Designing a minibinder against PSMG3

Target, Flustrina PSMG3: MPEHSEPIQKCVVVNAIPTNLLCQEFEDKYLMIVTQHRKLGTLTLVTEDAALPHSDNVKTYTMQVVLGADNEVTQVIARQFAQTCKVKKPVLVASALKDSSREVVKLICAELDQLQHAESAVSS

Starting binder: SMNEEYAKWILETFSEEAEILKSKVKDVLEGKDGDPVVVRKMIKNFLLAIDAMLPLAHSFGSEAKKKLKKIKKEMEEALEELEKKLNQ

This is the structural model for those sequences.
């Protein structure tokens, strides 16, 4: 069994800012890189919490910043990007944004979703 | 495999952090500046980042994996020195 798939990647312009996207599945993790600075930036590990027996369809996530600034904005952005992931694995999110506005993050999530949808359709 | 630019960005990020931490450790151990408790925590956090990336390092190439392992060893040695100082 291979330890990883081939990366899927593209460069798109989001709100006039060149944005590099990379997604790659590994045996135990999913890697997601979203950068507008041509650098890795902050690394956040995002894990979906185990469902509680009496929890009514509430999904929660644990974010752990493992490199870079540990602030609420970074963690929220990492969770939003990780939620586009189609596999049930911890997601390691590398993020370096020039513009972290809600509008830009929403557009990036759409691009991530499209990028990963094409890979899923081919694999299925 | 991974685009060469992404591998370069990953290595630059980890190498830059390692150099910063080595400088901070040197200053603390020489009694010049810094709090050894804070620097210890910074190194422990950085080791978590390295451990998160090491299983993925094959995609970066063999040189990247080797560099990350070297950085990890250097940080573990620095951590040992700081813990020794803190226990004096």
């Amino acid at each position: 069994m291979p330890e990883h798939s081939e990366p899927i990647q593209k460069c798109v312009v989001v709100n006039a800012i060149p944005t590099n996207l990379l997604c790659q599945e590994f045996e135990d993790k999913y890697l997601m890189i979203v950068t507008q600075h041509r650098k890795l930036g902050t690394l956040t590990l995002v894990t979906e919490d185990a469902a509680l027996p009496h929890s009514d369809n509430v999904k929660t996530y644990t974010m752990q910043v493992v490199l870079g600034a540990d602030n609420e904005v970074t963690q929220v952005i990492a969770r939003q990007f990780a939620q586009t992931c189609k596999v049930k694995k911890p997601v390691l999110v590398a993020s370096a944004l020039k513009d972290s506005s809600r509008e830009v993050v929403k557009l990036i999530c759409a691009e991530l979703d499209q990028l990963q949808h094409a890979e899923s359709a081919v694999s299925s | 495999s991974m685009n060469e630019e992404y591998a370069k960005w990953i290595l630059e990020t980890f190498s830059e952090e390692a150099e910063i931490l080595k400088s901070k450790v040197k200053d603390v151990l020489e009694g010049k500046d810094g709090d050894p408790v804070v620097v210890r925590k910074m190194i422990k956090n950085f080791l978590l980042a390295i451990d998160a990336m090491l299983p993925l390092a094959h995609s970066f190439g063999s040189e990247a994996k080797k560099k990350l392992k070297k950085i990890k060893k250097e940080m573990e040695e620095a951590l040992e020195e700081l813990e020794k100082k803190l226990n004096q």

The structures and binding outcomes described here are computer predictions, not measurements.

1. The first round gives the binder p.Trp9Ile and p.Met53Leu, a pair predicted to be neutral. On helix 1, Ile9 trades tryptophan's packing on target Asn20 and Thr35 for Leu40 and cannot hydrogen-bond to the target's Arg38 backbone. On helix 2, Leu53 meets target Leu31 instead of Leu43 and Leu92. Gains and losses may cancel, and the starting binder remains the working design.

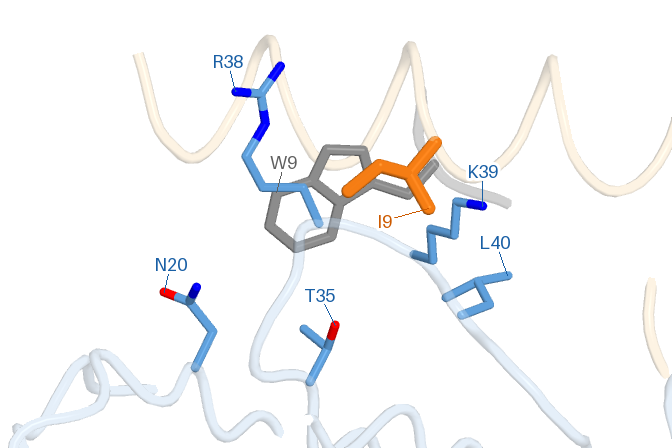
The p.Trp9Ile site, with the old side chain gray, the new one orange, and target Asn20, Thr35, Arg38, Lys39 and Leu40 blue. The close-ups each come from a single predicted structure, whose polar contacts are dashed; a bond that most other predictions lack is treated as absent in the text.

2. With p.Met2Gln and p.Thr13Ser in helix 1, the design ranks higher. Met2 grazes a partly nonpolar target patch including Leu22 and Leu31, whereas Gln2 brushes target Gln9 and Asn20, plausible partners for an amide. Ser13, a methyl group smaller, keeps target Leu40 but releases Leu67. Neither mutation can be credited alone, and both carry forward.

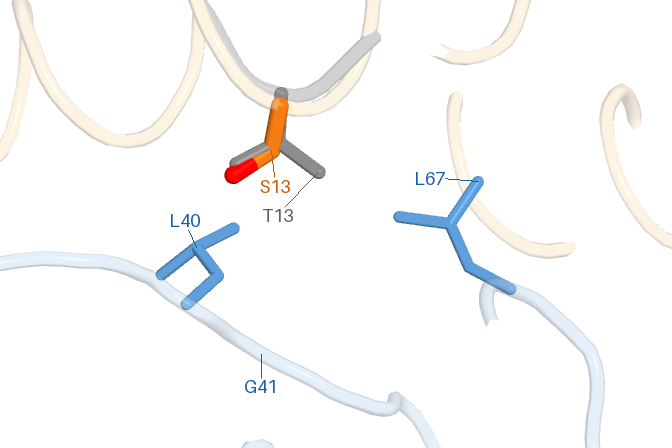
The p.Thr13Ser site, with target Leu40, Gly41 and Leu67.

3. Together, p.Trp9Ile, p.Ala52Gly and p.Phe60Leu are predicted to stabilize the complex. Ile9 again lies against the target's Arg38–Leu40 loop. In helix 2, Gly52 replaces packing on target Lys29 with a backbone hydrogen bond, perhaps because losing the methyl allows a closer approach. Leu60 gives up a faint contact with target Leu22. All three join the working design.

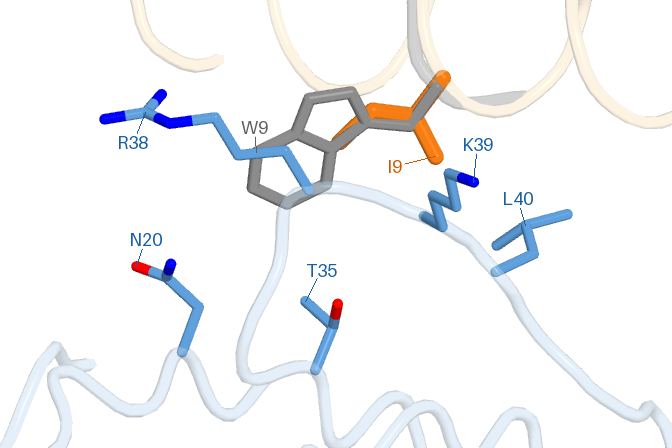
The p.Trp9Ile site, with target Asn20, Thr35, Arg38, Lys39 and Leu40.

4. The combination of p.Ser13Thr, p.Glu17Asp and p.Phe46Leu ranks far lower. Thr13 only skims target Leu40, and the shorter Asp17 hardly reaches target Leu67. Leu46 preserves its own contact with that leucine, but nearby binder Ala49 leaves target Val66. Looser packing across this nonpolar patch is a plausible cause.

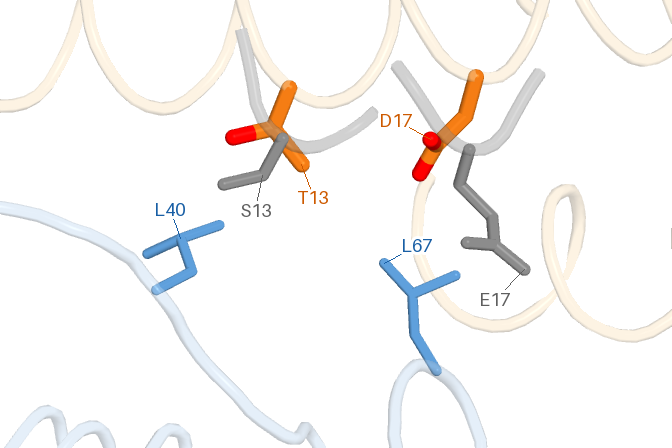
The p.Ser13Thr and p.Glu17Asp sites, with target Leu40 and Leu67.

5. Next come p.Glu5Tyr, p.Glu17Ile and p.Met53Trp, predicted to be strongly deleterious. No reliable binding arrangement emerges, so the new contacts are unknown. In the working design, Glu5 forms a salt bridge with target Arg38, Glu17 rests on target Leu67, and Met53 now nestles among target Leu31, Leu40 and Leu43. Tryptophan may be too bulky for that space.

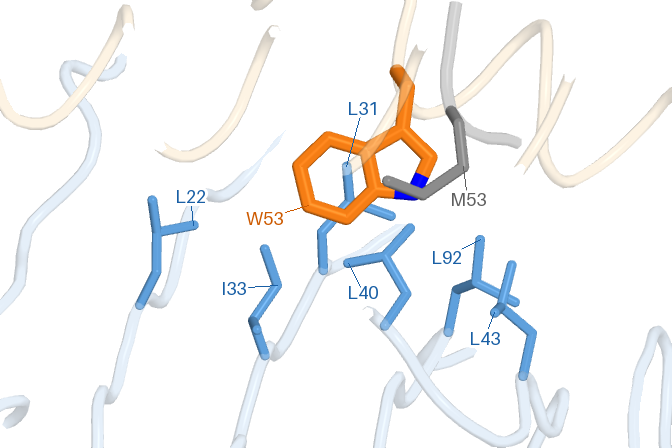
The p.Met53Trp site, with target residues including Leu31, Leu40 and Leu43.

6. In helix 2, p.Met53Ile and p.Leu56Ala are predicted to destabilize the complex greatly. Ile53 retains target Leu31 but loses Leu40 and Leu43, while Ala56 exchanges target Leu31 for Phe26. Both replacements have less reach, which probably leaves the target's leucine cluster poorly covered.

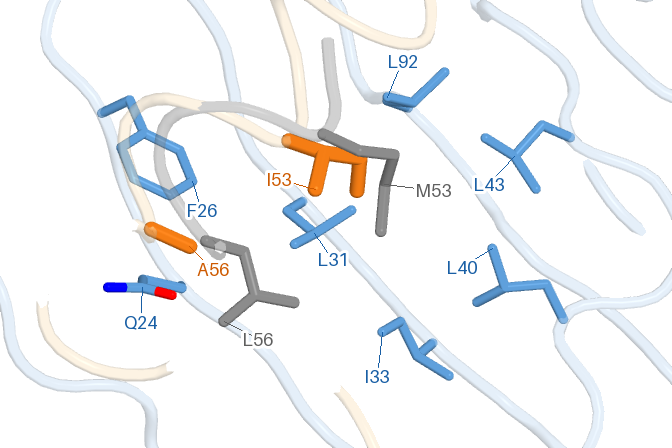
The p.Met53Ile and p.Leu56Ala sites, with target residues including Phe26, Leu31, Leu40 and Leu43.

7. Introducing p.Ala57Met in helix 2 and p.Leu79Lys in helix 3 leaves the ranking about level. Neither position has a lasting target contact before or after. A hydrogen bond appears between binder Gln2 and target Asn20 without evident benefit, and the working design stands.

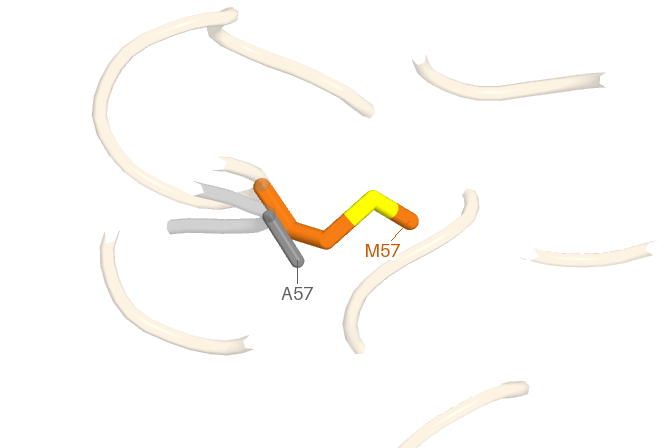
The p.Ala57Met site, with no target residue close enough to draw.

8. A variant carrying p.Tyr6Trp, p.Ser13Gln and p.Ala49Tyr ranks much lower. Trp6 keeps target Leu22 and Ile33, adds Asn20 and Thr35, and hydrogen-bonds to Gln9. Gln13 bonds to the target's Gly41 backbone, and Tyr49 spreads from target Val66 to Leu43, Leu67 and Leu92. However, binder Phe14, Asn45 and Leu48 lose target Leu67, Gln64 and Val66, respectively. Larger side chains may win contacts by prying their neighbours away.

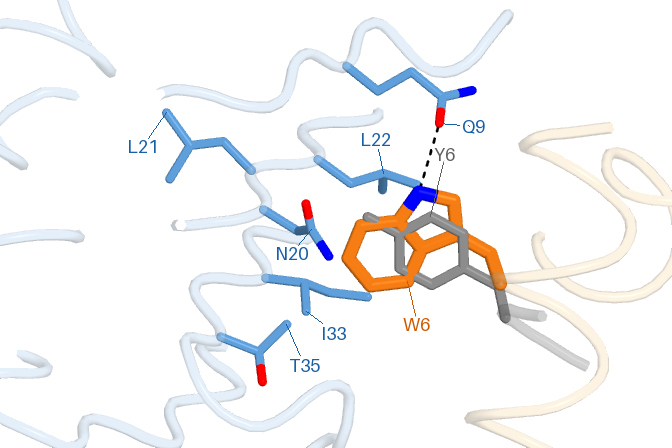
The p.Tyr6Trp site, with target residues including Gln9, Asn20, Leu22, Ile33 and Thr35.

9. The helix 3 mutations p.Ile71Val and p.Glu81Ile are predicted to be neutral. One trims a nonpolar side chain and the other removes a charge, but neither site engages the target in either form. They are not retained.

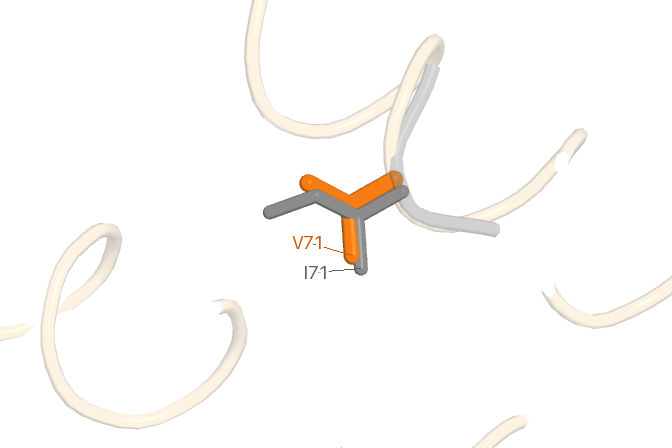
The p.Ile71Val site, with no target residue near enough to show.

10. Pairing p.Glu5Gln with p.Glu17Asn in helix 1 is predicted to be beneficial. Gln5 gives up the salt bridge to target Arg38, Asn17 still rests on target Leu67, and binder Ile9 slips off target Leu40. These contacts do not explain the gain, although a neutral amide may suit a leucine neighbour better than a carboxylate does. Both mutations enter the working design.

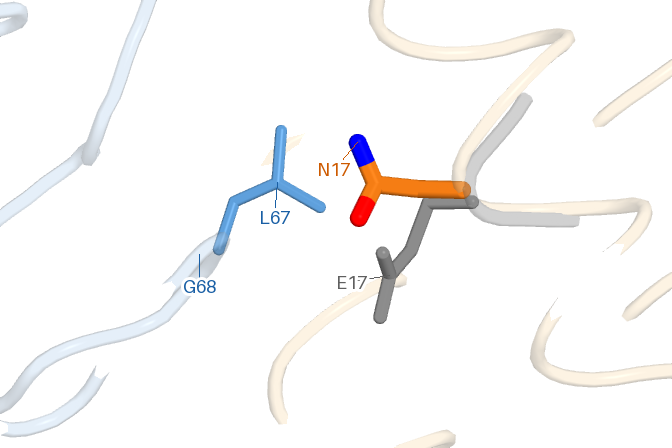
The p.Glu17Asn site, with target Leu67 and Gly68.

11. With p.Ala49Trp and p.Met53Ile, the design ranks far lower, and the binder cannot be placed with confidence. Ala49 normally sits against target Val66, where an indole ring may not fit. Isoleucine may also fall short of the target leucines that Met53 reaches, as in round 6.

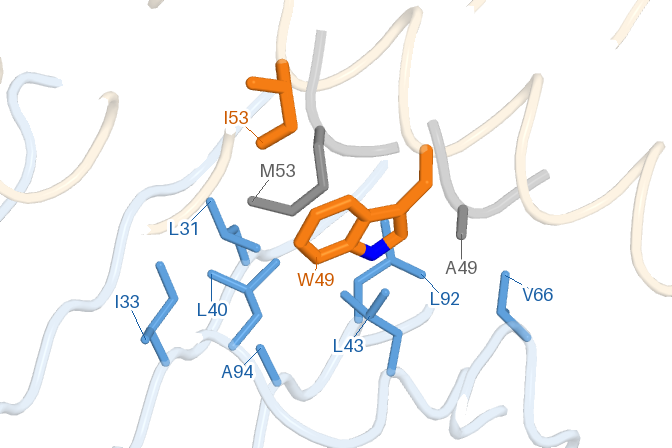
The p.Ala49Trp and p.Met53Ile sites, with target residues including Leu31, Leu40, Leu43 and Val66.

12. This round combines p.Ser13Thr, p.Asn17Glu and p.Met53Ala, and it ranks lower. The restored Thr13 and Glu17 maintain contact with target Leu40 and Leu67, respectively. Ala53, however, loses the leucine cluster entirely, and binder Gly52 no longer bonds to target Lys29. A gap at position 53 is a likely cost, though the reversions may contribute.

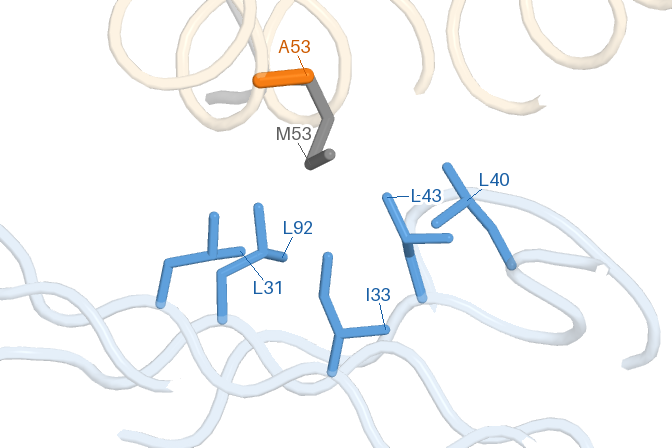
The p.Met53Ala site, with target Leu31, Ile33, Leu40, Leu43 and Leu92.

13. After p.Leu48Ile and p.Ala64Pro, the ranking is essentially unchanged. Ile48 in helix 2 covers target Val66 as leucine does, suggesting that either aliphatic isomer fits. Position 64, in helix 3, stays out of the interface. Binder Ile10 loses target Leu40 at no apparent cost, and neither mutation is kept.

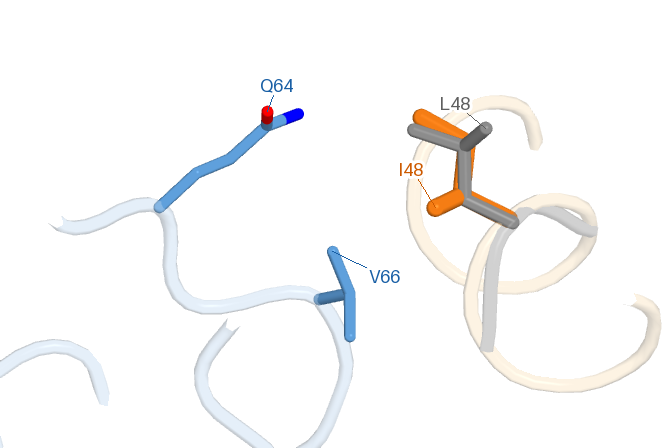
The p.Leu48Ile site, with target Gln64 and Val66.

14. The helix 2 pair p.Leu48Phe and p.Pro55Ala is predicted to destabilize the complex severely, leaving no dependable model of it. In the working design, Leu48 touches target Val66 and Pro55 lies against target Phe26. Phenylalanine may crowd the first site, or losing the proline ring may alter packing and helix shape at the second.

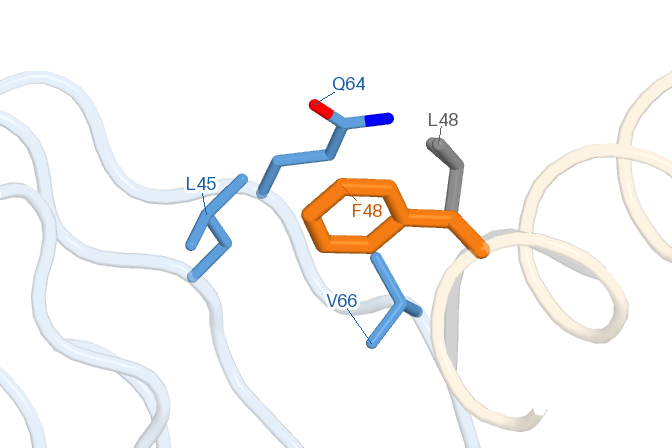
The p.Leu48Phe variant laid onto the earlier design's pose, with target Leu45, Gln64 and Val66.

15. Jointly, p.Gln2Met, p.Asn17Gln and p.Ala49Thr are predicted to be highly deleterious. Met2 cannot make the hydrogen bond that Gln2 now forms with target Gln9. The binder also docks differently: position 17 moves from target Leu67 to Pro7, and position 49 from target Val66 to Thr35. Branched threonine may fit poorly in alanine's place, but the cause of the shift is not isolated.

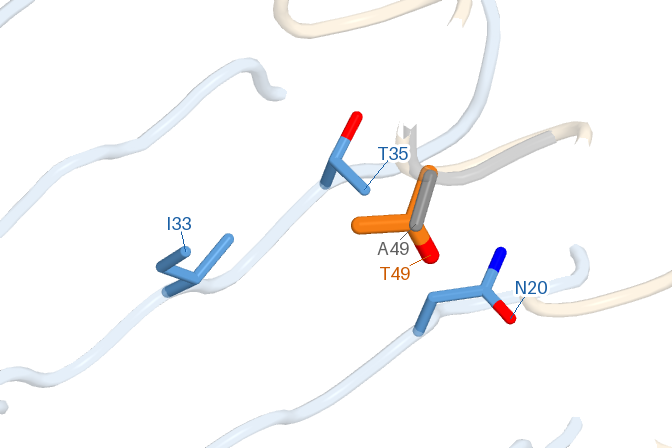
The p.Ala49Thr site, with the old binder laid onto the new pose beside target Asn20, Ile33 and Thr35.

16. A design with p.Tyr6Met and p.Met53Leu ranks much lower. Met6 still meets target Leu22 and Ile33, but without a flat aromatic face. Leu53 keeps target Leu31 and trades Leu40 and Leu43 for Leu92, while binder Gly52 loses its bond to target Lys29. Since p.Met53Leu belongs to a neutral pair in round 1, the penalty may come from losing Tyr6 or from the different surrounding sequence.

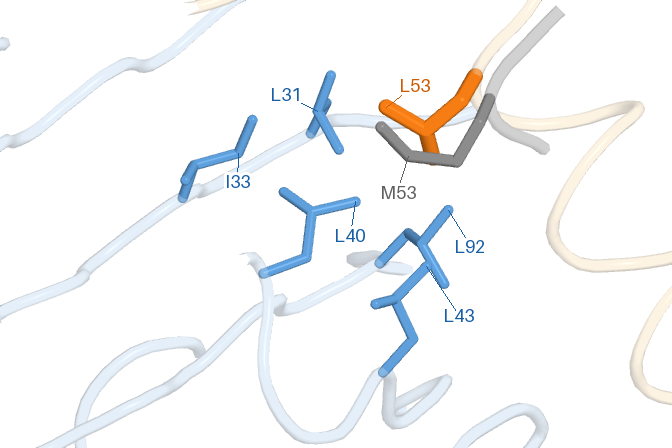
The p.Met53Leu site, with target Leu31, Ile33, Leu40, Leu43 and Leu92.

The best design overall comes from round 10 and carries p.Met2Gln, p.Glu5Gln, p.Trp9Ile, p.Thr13Ser, p.Glu17Asn, p.Ala52Gly and p.Phe60Leu. It ranks far above the start, with a confidently predicted interface.

Final binder: SQNEQYAKIILESFSENAEILKSKVKDVLEGKDGDPVVVRKMIKNFLLAIDGMLPLAHSLGSEAKKKLKKIKKEMEEALEELEKKLNQ

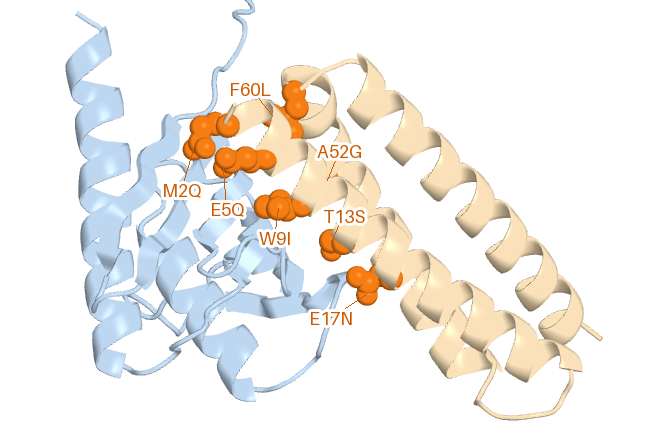
The final complex, with the target pale blue, the binder pale orange, and side chains that differ from the start as orange spheres.

The predictions favor a binder that covers this target's nonpolar strands and loops with closely fitting side chains. On helix 2, that means long, flexible Met53 among target Leu31, Leu40 and Leu43, with small Ala49 and an aliphatic residue at 48 against target Val66. Binder Phe46 covers target Leu67, Pro55 covers target Phe26, and Leu56 covers target Leu22 and Leu31. Hydrogen bonds flank this patch, from binder Asn45 to target Gln64 and the Val65 backbone, and from the binder's Gly52 backbone to target Lys29.

On helix 1, the favored design has aromatic Tyr6 on target Leu22 and Ile33, and nonpolar Ile9, Ile10 and Phe14 along the target's Arg38–Leu40 loop. It pairs these with small Ser13 and neutral amides at 2, 5 and 17, with Gln2 bonding to target Gln9 and Asn17 resting on target Leu67. The salt bridge to target Arg38 appears dispensable.

The predictions disfavor combinations that enlarge binder position 49, put phenylalanine at 48, replace Tyr6, shorten Leu56, or exchange Met53 for alanine, isoleucine or tryptophan. Because the mutations come in groups, each preference is an inference. Added bulk deserves particular caution, since new contacts can come at the expense of existing ones.